The target is a (2Fe-2S) ferredoxin domain-containing protein from a Bacillota bacterium: MTSIYVCIGSGCHLKGSYQIIDKLKKLLASTETPGEIKLAASFCQGCCTEGVVVKINDELIKNVSPDNITAIFEEKVLKRA

The starting design is an 86-residue minibinder: HHYRVMKMTVLASEAERVALRFADKVVEEMGSENVTVEYEIKFDGDFFEAAFLIFDSNGNFALLYIEGFRIDDSDVLDLTIEISQN

Folding the sequences together gives this model.
Amino acid sequence: MTSIYVCIGSGCHLKGSYQIIDKLKKLLASTETPGEIKLAASFCQGCCTEGVVVKINDELIKNVSPDNITAIFEEKVLKRA
Amino acid sequence: HHYRVMKMTVLASEAERVALRFADKVVEEMGSENVTVEYEIKFDGDFFEAAFLIFDSNGNFALLYIEGFRIDDSDVLDLTIEISQN
């Protein structure tokens, strides 16, 4: 199982997180994935200075935006080792 | 998609219950029978946070974020409630 947590709240704009979650839901609906995917909202852990933070399993990814989330999904979810 | 912000004050002891009630209101507004709620709530005594992802199997979803700060030395939190939904 792969867990994807999108940070909402302190230092992140809810509007940006909404767009990222919307894109992730569309990607999950249109793509076969290597197992179950949990998508949830979570708190930032003090890292939200410049963009939305996304946590995929134990990896924290900063500066996420609607413009780059698809590439991150392909790299971290579809192509994981 | 719609974004809205609300503000209110609550007793610190009631903050979690109020947050869950807002989540219930959002679920009612969606009007769907198969709704999943994923959430996290944190309270360290002075700062309250609650984050909710609420979705159904039809592609509808909402984000609910609540933060609260203790007012001076009182038992009261000043909450800000943010909702974004399609």
């Amino acid at each position: 199982m792969t867990s994807i947590y999108v940070c909402i709240g302190s230092g992140c704009h809810l509007k940006g997180s909404y767009q990222i979650i919307d894109k992730l839901k569309k990607l999950l609906a249109s793509t076969e994935t290597p197992g179950e995917i949990k998508l949830a909202a979570s708190f930032c852990q003090g890292c939200c200075t410049e963009g939305v933070v996304v946590k995929i399993n134990d990896e924290l990814i900063k500066n996420v935006s609607p413009d780059n989330i698809t590439a991150i999904f392909e790299e971290k979810v579809l192509k994981r080792a | 998609h719609h974004y809205r912000v609300m503000k209110m004050t609550v007793l610190a002891s009631e903050a979690e219950r109020v947050a869950l009630r807002f989540a219930d209101k959002v679920v009612e507004e969606m009007g769907s029978e198969n709704v999943t709620v994923e959430y996290e709530i944190k309270f360290d005594g002075d700062f309250f946070e609650a984050a909710f992802l609420i979705f159904d199997s039809n592609g509808n979803f909402a984000l609910l974020y609540i933060e609260g700060f203790r007012i001076d030395d009182s038992d009261v939190l000043d909450l800000t409630i943010e909702i974004s939904q399609n």

The site on the target combines a helical face (Leu14, Lys15, Ser17, Tyr18, Ile21, Asp22, Lys25), a strand from Lys38 to Ser42, and loops bearing Ile8 to Gly11 and Phe43. The binder meets it mainly with side chains from its β-strands. Every structure and outcome here is a computational prediction, and none comes from an assay. Each variant is built on the template, meaning the best design so far, and compared with it.

The first variant combines E40Y and F52Q, and its predicted affinity is lower. In the template, the binder's Glu40 rests against target Phe43, while its Phe52 only grazes Ile8. The variant has no reliable modelled placement, so contacts cannot show whether the added ring at 40 or the lost ring at 52 is responsible.

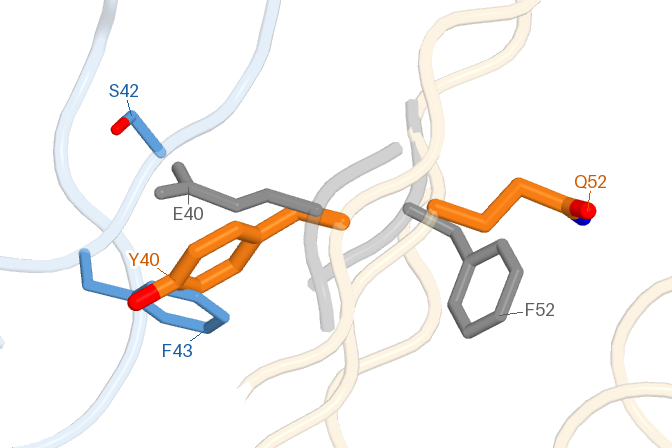
E40Y and F52Q overlaid on the template's pose near Ser42 and Phe43, with old side chains gray, new ones orange and target residues blue. In every panel, a dashed line is a polar contact in that particular model; a bond that most other predictions lack is treated as absent in the text.

A51V with Y65R is predicted to impair binding. On the template's neighboring strands, Ala51 sits against target Ile8 and Phe43, and Tyr65 covers Gly9 and Leu14. Extra bulk or a new charge could disturb these largely nonpolar contacts, but the variant's pose is too uncertain to tell.

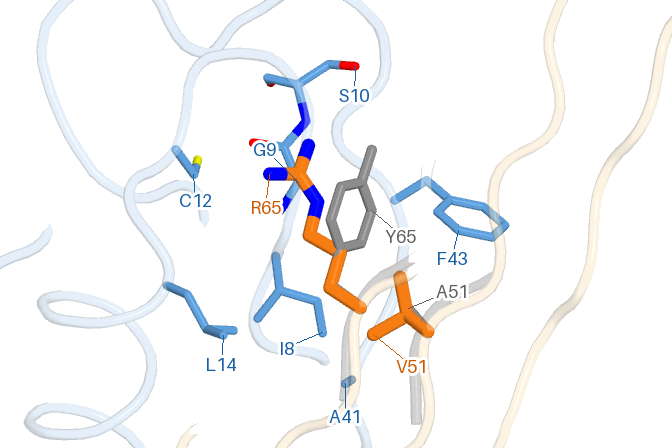
A51V and Y65R overlaid on the template's pose, with target Ile8, Gly9, Leu14 and Phe43.

For H1P with F61L, the predicted effect is positive. Binder Pro1 touches target Tyr18, as histidine did. Leu61 keeps phenylalanine's contacts with Tyr18, Ile21 and Asp22 and adds a hydrogen bond from its backbone to Tyr18. It gives up target Lys25, which now meets the binder's Phe55 and the backbone of Asp56. The smaller leucine may let the binder settle against the helix, though proline could also contribute. Both changes enter the template.

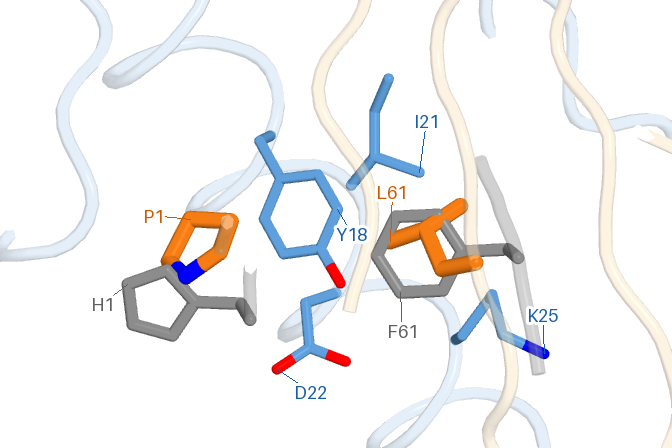
H1P and F61L beside target Tyr18, Ile21, Asp22 and Lys25.

L63V leaves predicted affinity about the same. Leu63, on the binder's fourth strand, reaches target Ile8, Leu14, Ser17, Tyr18 and Ile21. The shorter valine loses Ser17 and Ile21, so the remaining hydrophobic contacts appear sufficient. The template keeps leucine.

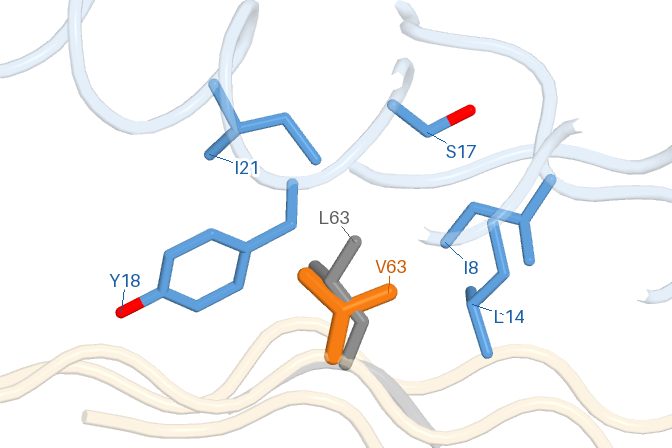
L63V among target Ile8, Leu14, Ser17, Tyr18 and Ile21.

Pairing E49W with A50M gives lower predicted affinity. On the binder's third strand, Trp49 lies against target Phe43 as glutamate did, and Met50, like alanine, hardly reaches it. Binder Tyr65 gains contact with that ring, but Lys42 loses it, and binder Glu38 loses its salt bridge to target Lys38. The bulkier pair seems to displace existing contacts.

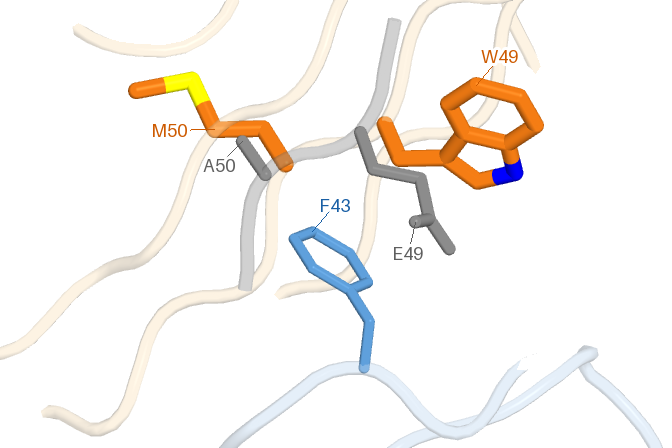
E49W and A50M next to target Phe43.

S84M is predicted to improve binding. Ser84, on the binder's fifth strand, touches target Leu14 and Tyr18. Methionine keeps both and extends to Lys15, while binder Glu82 gains contact with Ser10. A long, flexible, nonpolar side chain probably covers this part of the helix better than a small hydroxyl group. Met84 is carried forward.

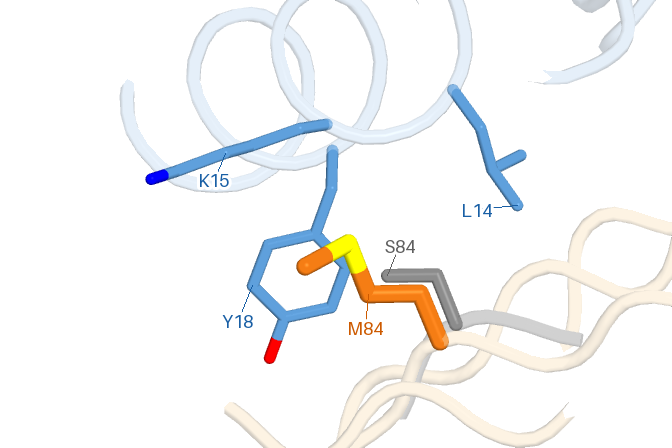
S84M against target Leu14, Lys15 and Tyr18.

With L63Y and N86K, predicted affinity is much lower. The template's Leu63 nestles between the target's Ile8 and its helix, and the backbone of its terminal Asn86 hydrogen-bonds to Tyr18. No dependable pose emerges for the variant. Tyrosine may be too large for a space that accepts leucine and valine, but the lysine could share the blame.

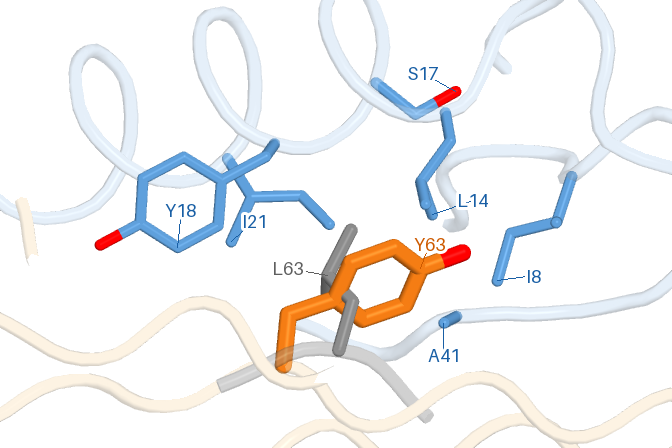
L63Y with target Ile8, Leu14, Tyr18 and Ile21.

F52K plus E67R has a strongly negative predicted effect. Binder Phe52 only brushes target Ile8 and Ala41, and lysine makes no lasting contact. Arg67 skims Ser10, as glutamate did, along with Gly11, and binder Glu82 slips off Ser10. These small differences hardly explain the drop. Phe52 may instead support the binder's own fold.

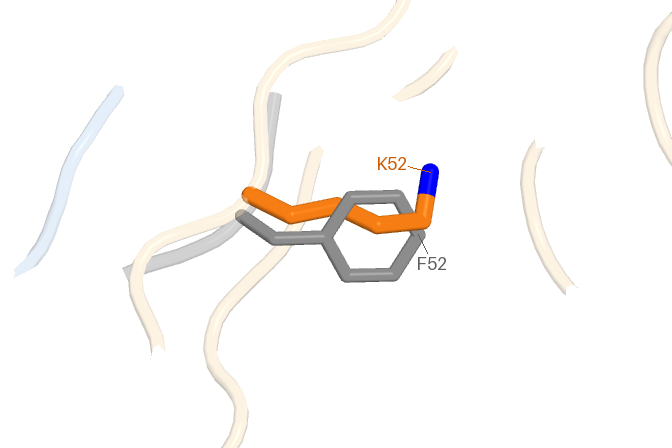
F52K, with no target residue near enough to draw.

F52W and L53N together are predicted to impair binding severely. Binder Trp52 has no stable contact with the target. The template's Leu53 lies against target Ile21, Leu39 and Ala40, whereas asparagine touches Ala40 and Ala41 and hydrogen-bonds to the Ala41 backbone. The pose shifts, pulling binder Pro1 off Tyr18 and Ala51 off Ile8. The new hydrogen bond seems a poor exchange for hydrophobic packing, although the two changes are not separated.

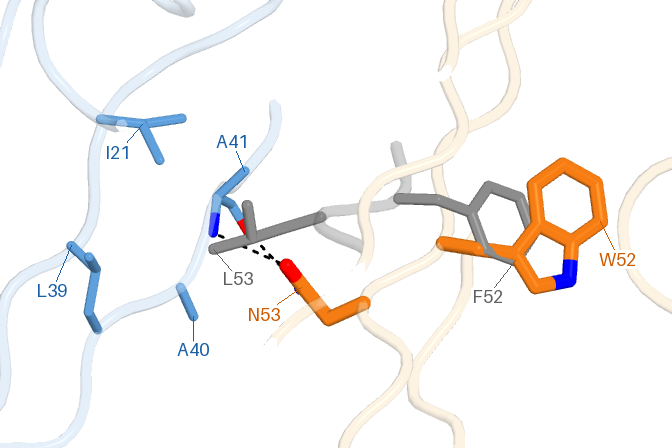
F52W and L53N with target Ile21, Leu39, Ala40 and Ala41.

The predicted effect of E49A with E82G is negative. Binder Ala49 still touches target Phe43. Glu82 in the template leans on Ser10 and hydrogen-bonds to the backbone of Gly11, while glycine does neither and only grazes Leu14. Losing this hold on the target loop is a plausible cause, and glycine may also loosen the strand.

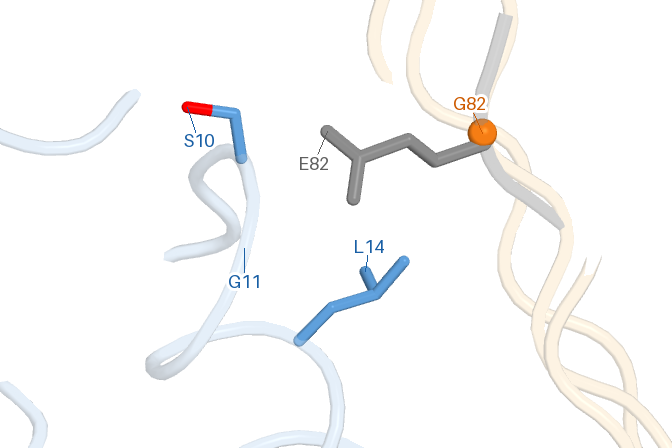
E82G near target Ser10, Gly11 and Leu14.

Predicted affinity is far lower for E38D with M84D. On the binder's second strand, the shorter Asp38 still touches target Ala40 but loses glutamate's salt bridge to Lys38. Asp84 retains Tyr18 while giving up methionine's contacts with Leu14 and Lys15, and it brings a charge to a largely nonpolar patch. Binder Tyr3 also leaves Leu14, and Glu82 loses its bond to Gly11. Either change could be costly.

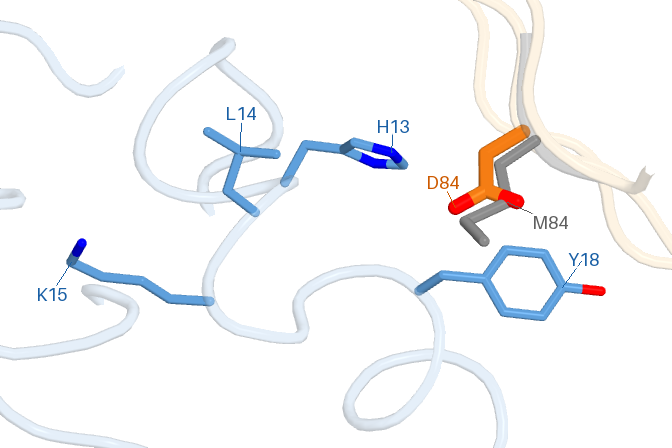
M84D beside target Leu14, Lys15 and Tyr18.

E40V with K42R yields higher predicted affinity. Both positions lie on the binder's second strand and stay in contact with target Phe43, and Val40 also reaches Ser42. Valine favors strands and removes a charge beside the aromatic ring, while arginine offers a flat group that can lie against it. Either might explain the gain, and both join the template.

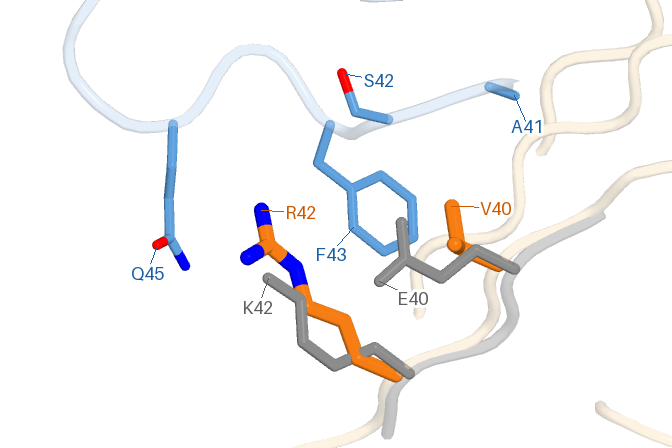
E40V and K42R around target Ser42 and Phe43.

E38I with E49Q is predicted to impair binding. Binder Gln49 preserves glutamate's contact with target Phe43. Ile38 still touches Ala40 but, being uncharged, cannot form the salt bridge to target Lys38. Binder Val40 also loses Ser42, and Leu53 loses Ala40, suggesting a looser fit along the target strand.

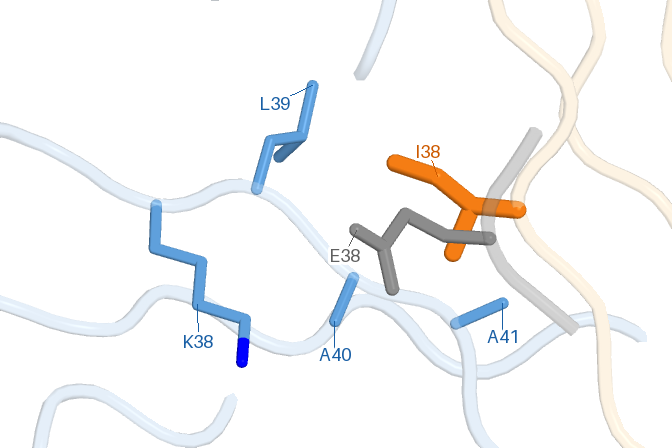
E38I alongside the target strand from Lys38 to Ala41.

For A51V with D56G, the predicted effect is strongly negative. Binder Val51 keeps alanine's contacts with target Ile8 and Phe43 and adds Ala41, but Gly56 loses the backbone hydrogen bond that Asp56 makes to Lys25. The salt bridge to target Lys38 disappears too. Valine may wedge the surfaces apart, or glycine may make its loop too mobile.

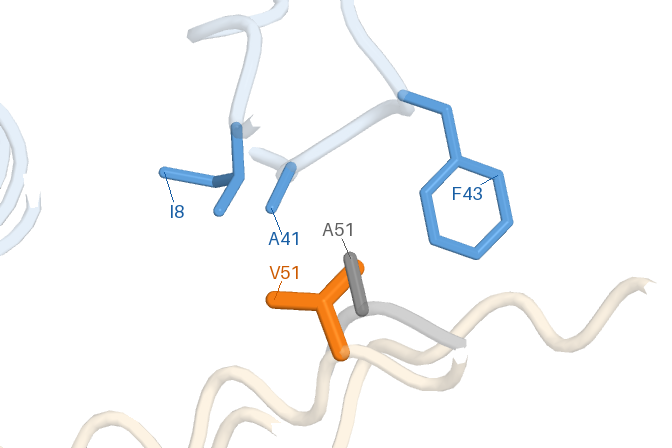
A51V among target Ile8, Ala41 and Phe43.

Combining F52R and I83L makes predicted affinity much lower. Binder Arg52 loses phenylalanine's faint contact with target Ile8, and Leu83, like isoleucine, scarcely meets Leu14. The contacts offer little explanation. Every variant replacing Phe52 has fared worse, which fits a structural role, although each also carries a second change.

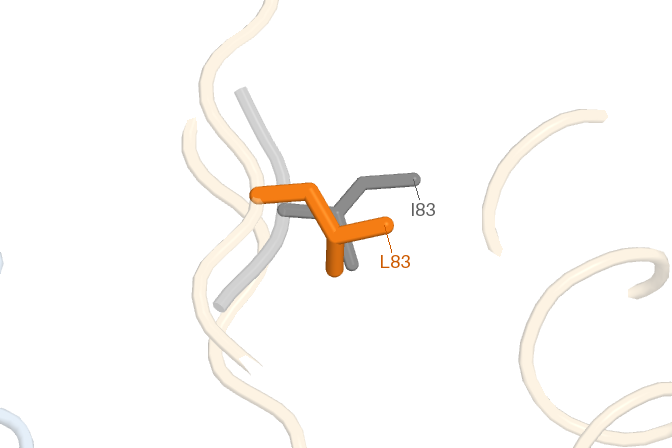
I83L, with no target residue within drawing range.

Y65R with E82Q has a negative predicted effect. Binder Arg65 keeps the template tyrosine's contacts with target Ile8, Gly9 and Ser10, and adds a hydrogen bond to the Ile8 backbone. Gln82 stays on Ser10 but loses the bond to Gly11. As with glycine at 82, this suggests that the carboxylate matters, since it is a strong acceptor for backbone NH groups. The loss of the ring at 65 may also count.

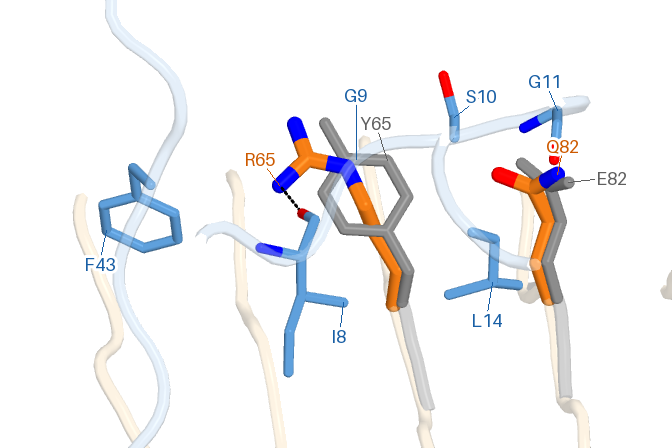
Y65R and E82Q by the target loop from Ile8 to Gly11.

L53A is predicted to impair binding greatly. The binder's Leu53 spans target Ile21, Leu39 and Ala40, where helix meets strand, while alanine just brushes Ala41. Binder Leu61 also loses the contact with Lys25 that it has regained in the current template. This single change isolates the importance of position 53, where shortening probably leaves a hydrophobic gap.

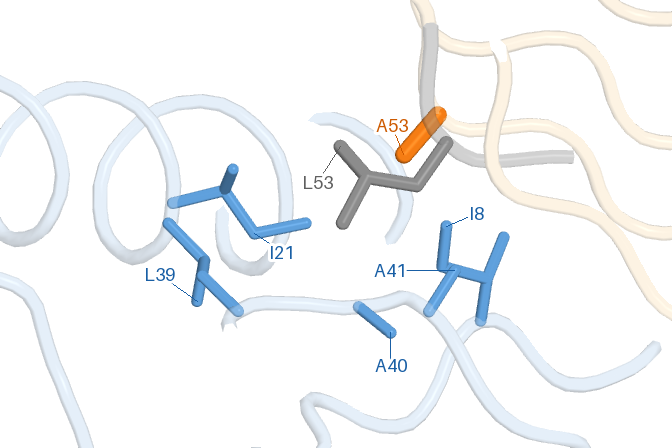
L53A facing target Ile21, Leu39, Ala40 and Ala41.

E38L gives lower predicted affinity. Binder Leu38 only skims target Leu39 and Ala40, replacing glutamate's salt bridge to Lys38 and its firmer contact with Ala40. Binder Leu61 trades Lys25 for a backbone bond to Tyr18. Aspartate, isoleucine and leucine at 38 all lose the salt bridge, so the position appears to need both charge and reach.

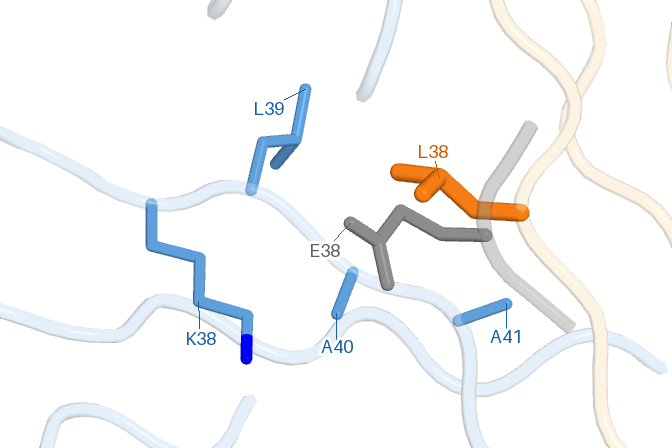
E38L opposite target Lys38, Leu39 and Ala40.

With Y3W and L53W, the predicted effect is strongly negative. Binder Trp3 loses tyrosine's contact with target Leu14. Trp53 touches Ala40 and Ala41 but misses Ile21 and Leu39, which leucine reaches, and binder Glu38 loses both Lys38 and Ala40. Position 53 seems to need the right shape as well as hydrophobicity, though Trp3 may add to the loss.

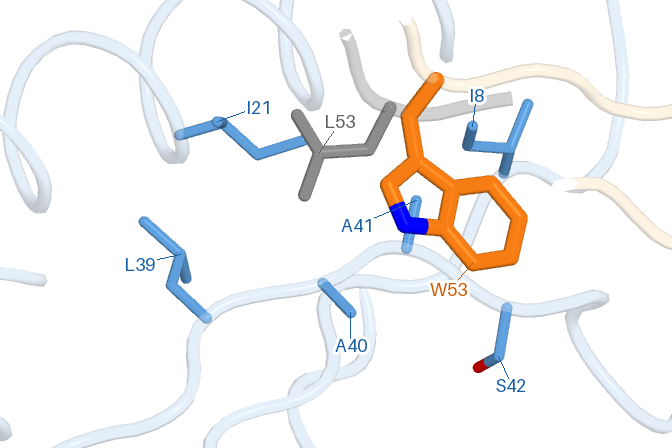
L53W with target Ile21, Leu39, Ala40 and Ala41.

The best design overall carries H1P, E40V, K42R, F61L and S84M. Its modelled interface is confident, and its predicted affinity is much higher than that of the starting design.

Its sequence is: PHYRVMKMTVLASEAERVALRFADKVVEEMGSENVTVEYVIRFDGDFFEAAFLIFDSNGNLALLYIEGFRIDDSDVLDLTIEIMQN

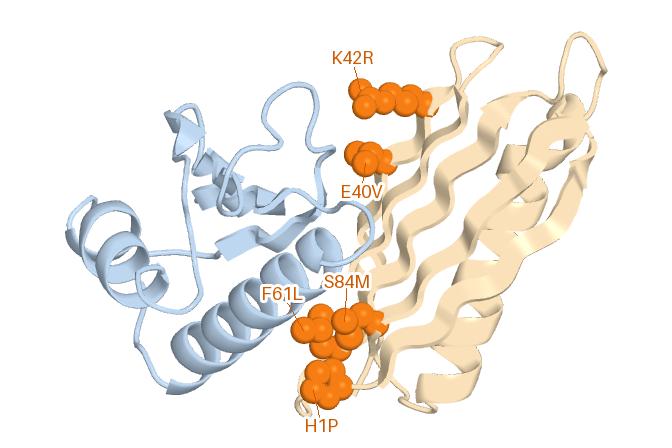
The final complex, with the target pale blue, the binder pale orange and side chains that differ from the start as orange spheres.

Against this target, the predictions favor a hydrophobic center of medium-sized side chains. Binder Leu53 fits between target Ile21 and Leu39, while Leu61, Leu63 and Met84 cover the helix around Leu14 and Tyr18. Position 63 also tolerates valine. Target Phe43 is best met, among these variants, by Val40, Arg42, Glu49 and a small Ala51, and the loop from Ile8 to Ser10 by Tyr65.

Around that center, the predictions favor specific polar contacts: binder Glu38 to target Lys38, Glu82 to the Gly11 backbone, and the backbones of Asp56 and Asn86 to Lys25 and Tyr18, respectively. The clearest changes to avoid are shrinking Leu53 and making Glu38 hydrophobic. Evidence from paired changes also argues against large rings at 53 or 63, an acid at 84, glycine at 56 or 82, and replacing Phe52, even though it hardly meets the target.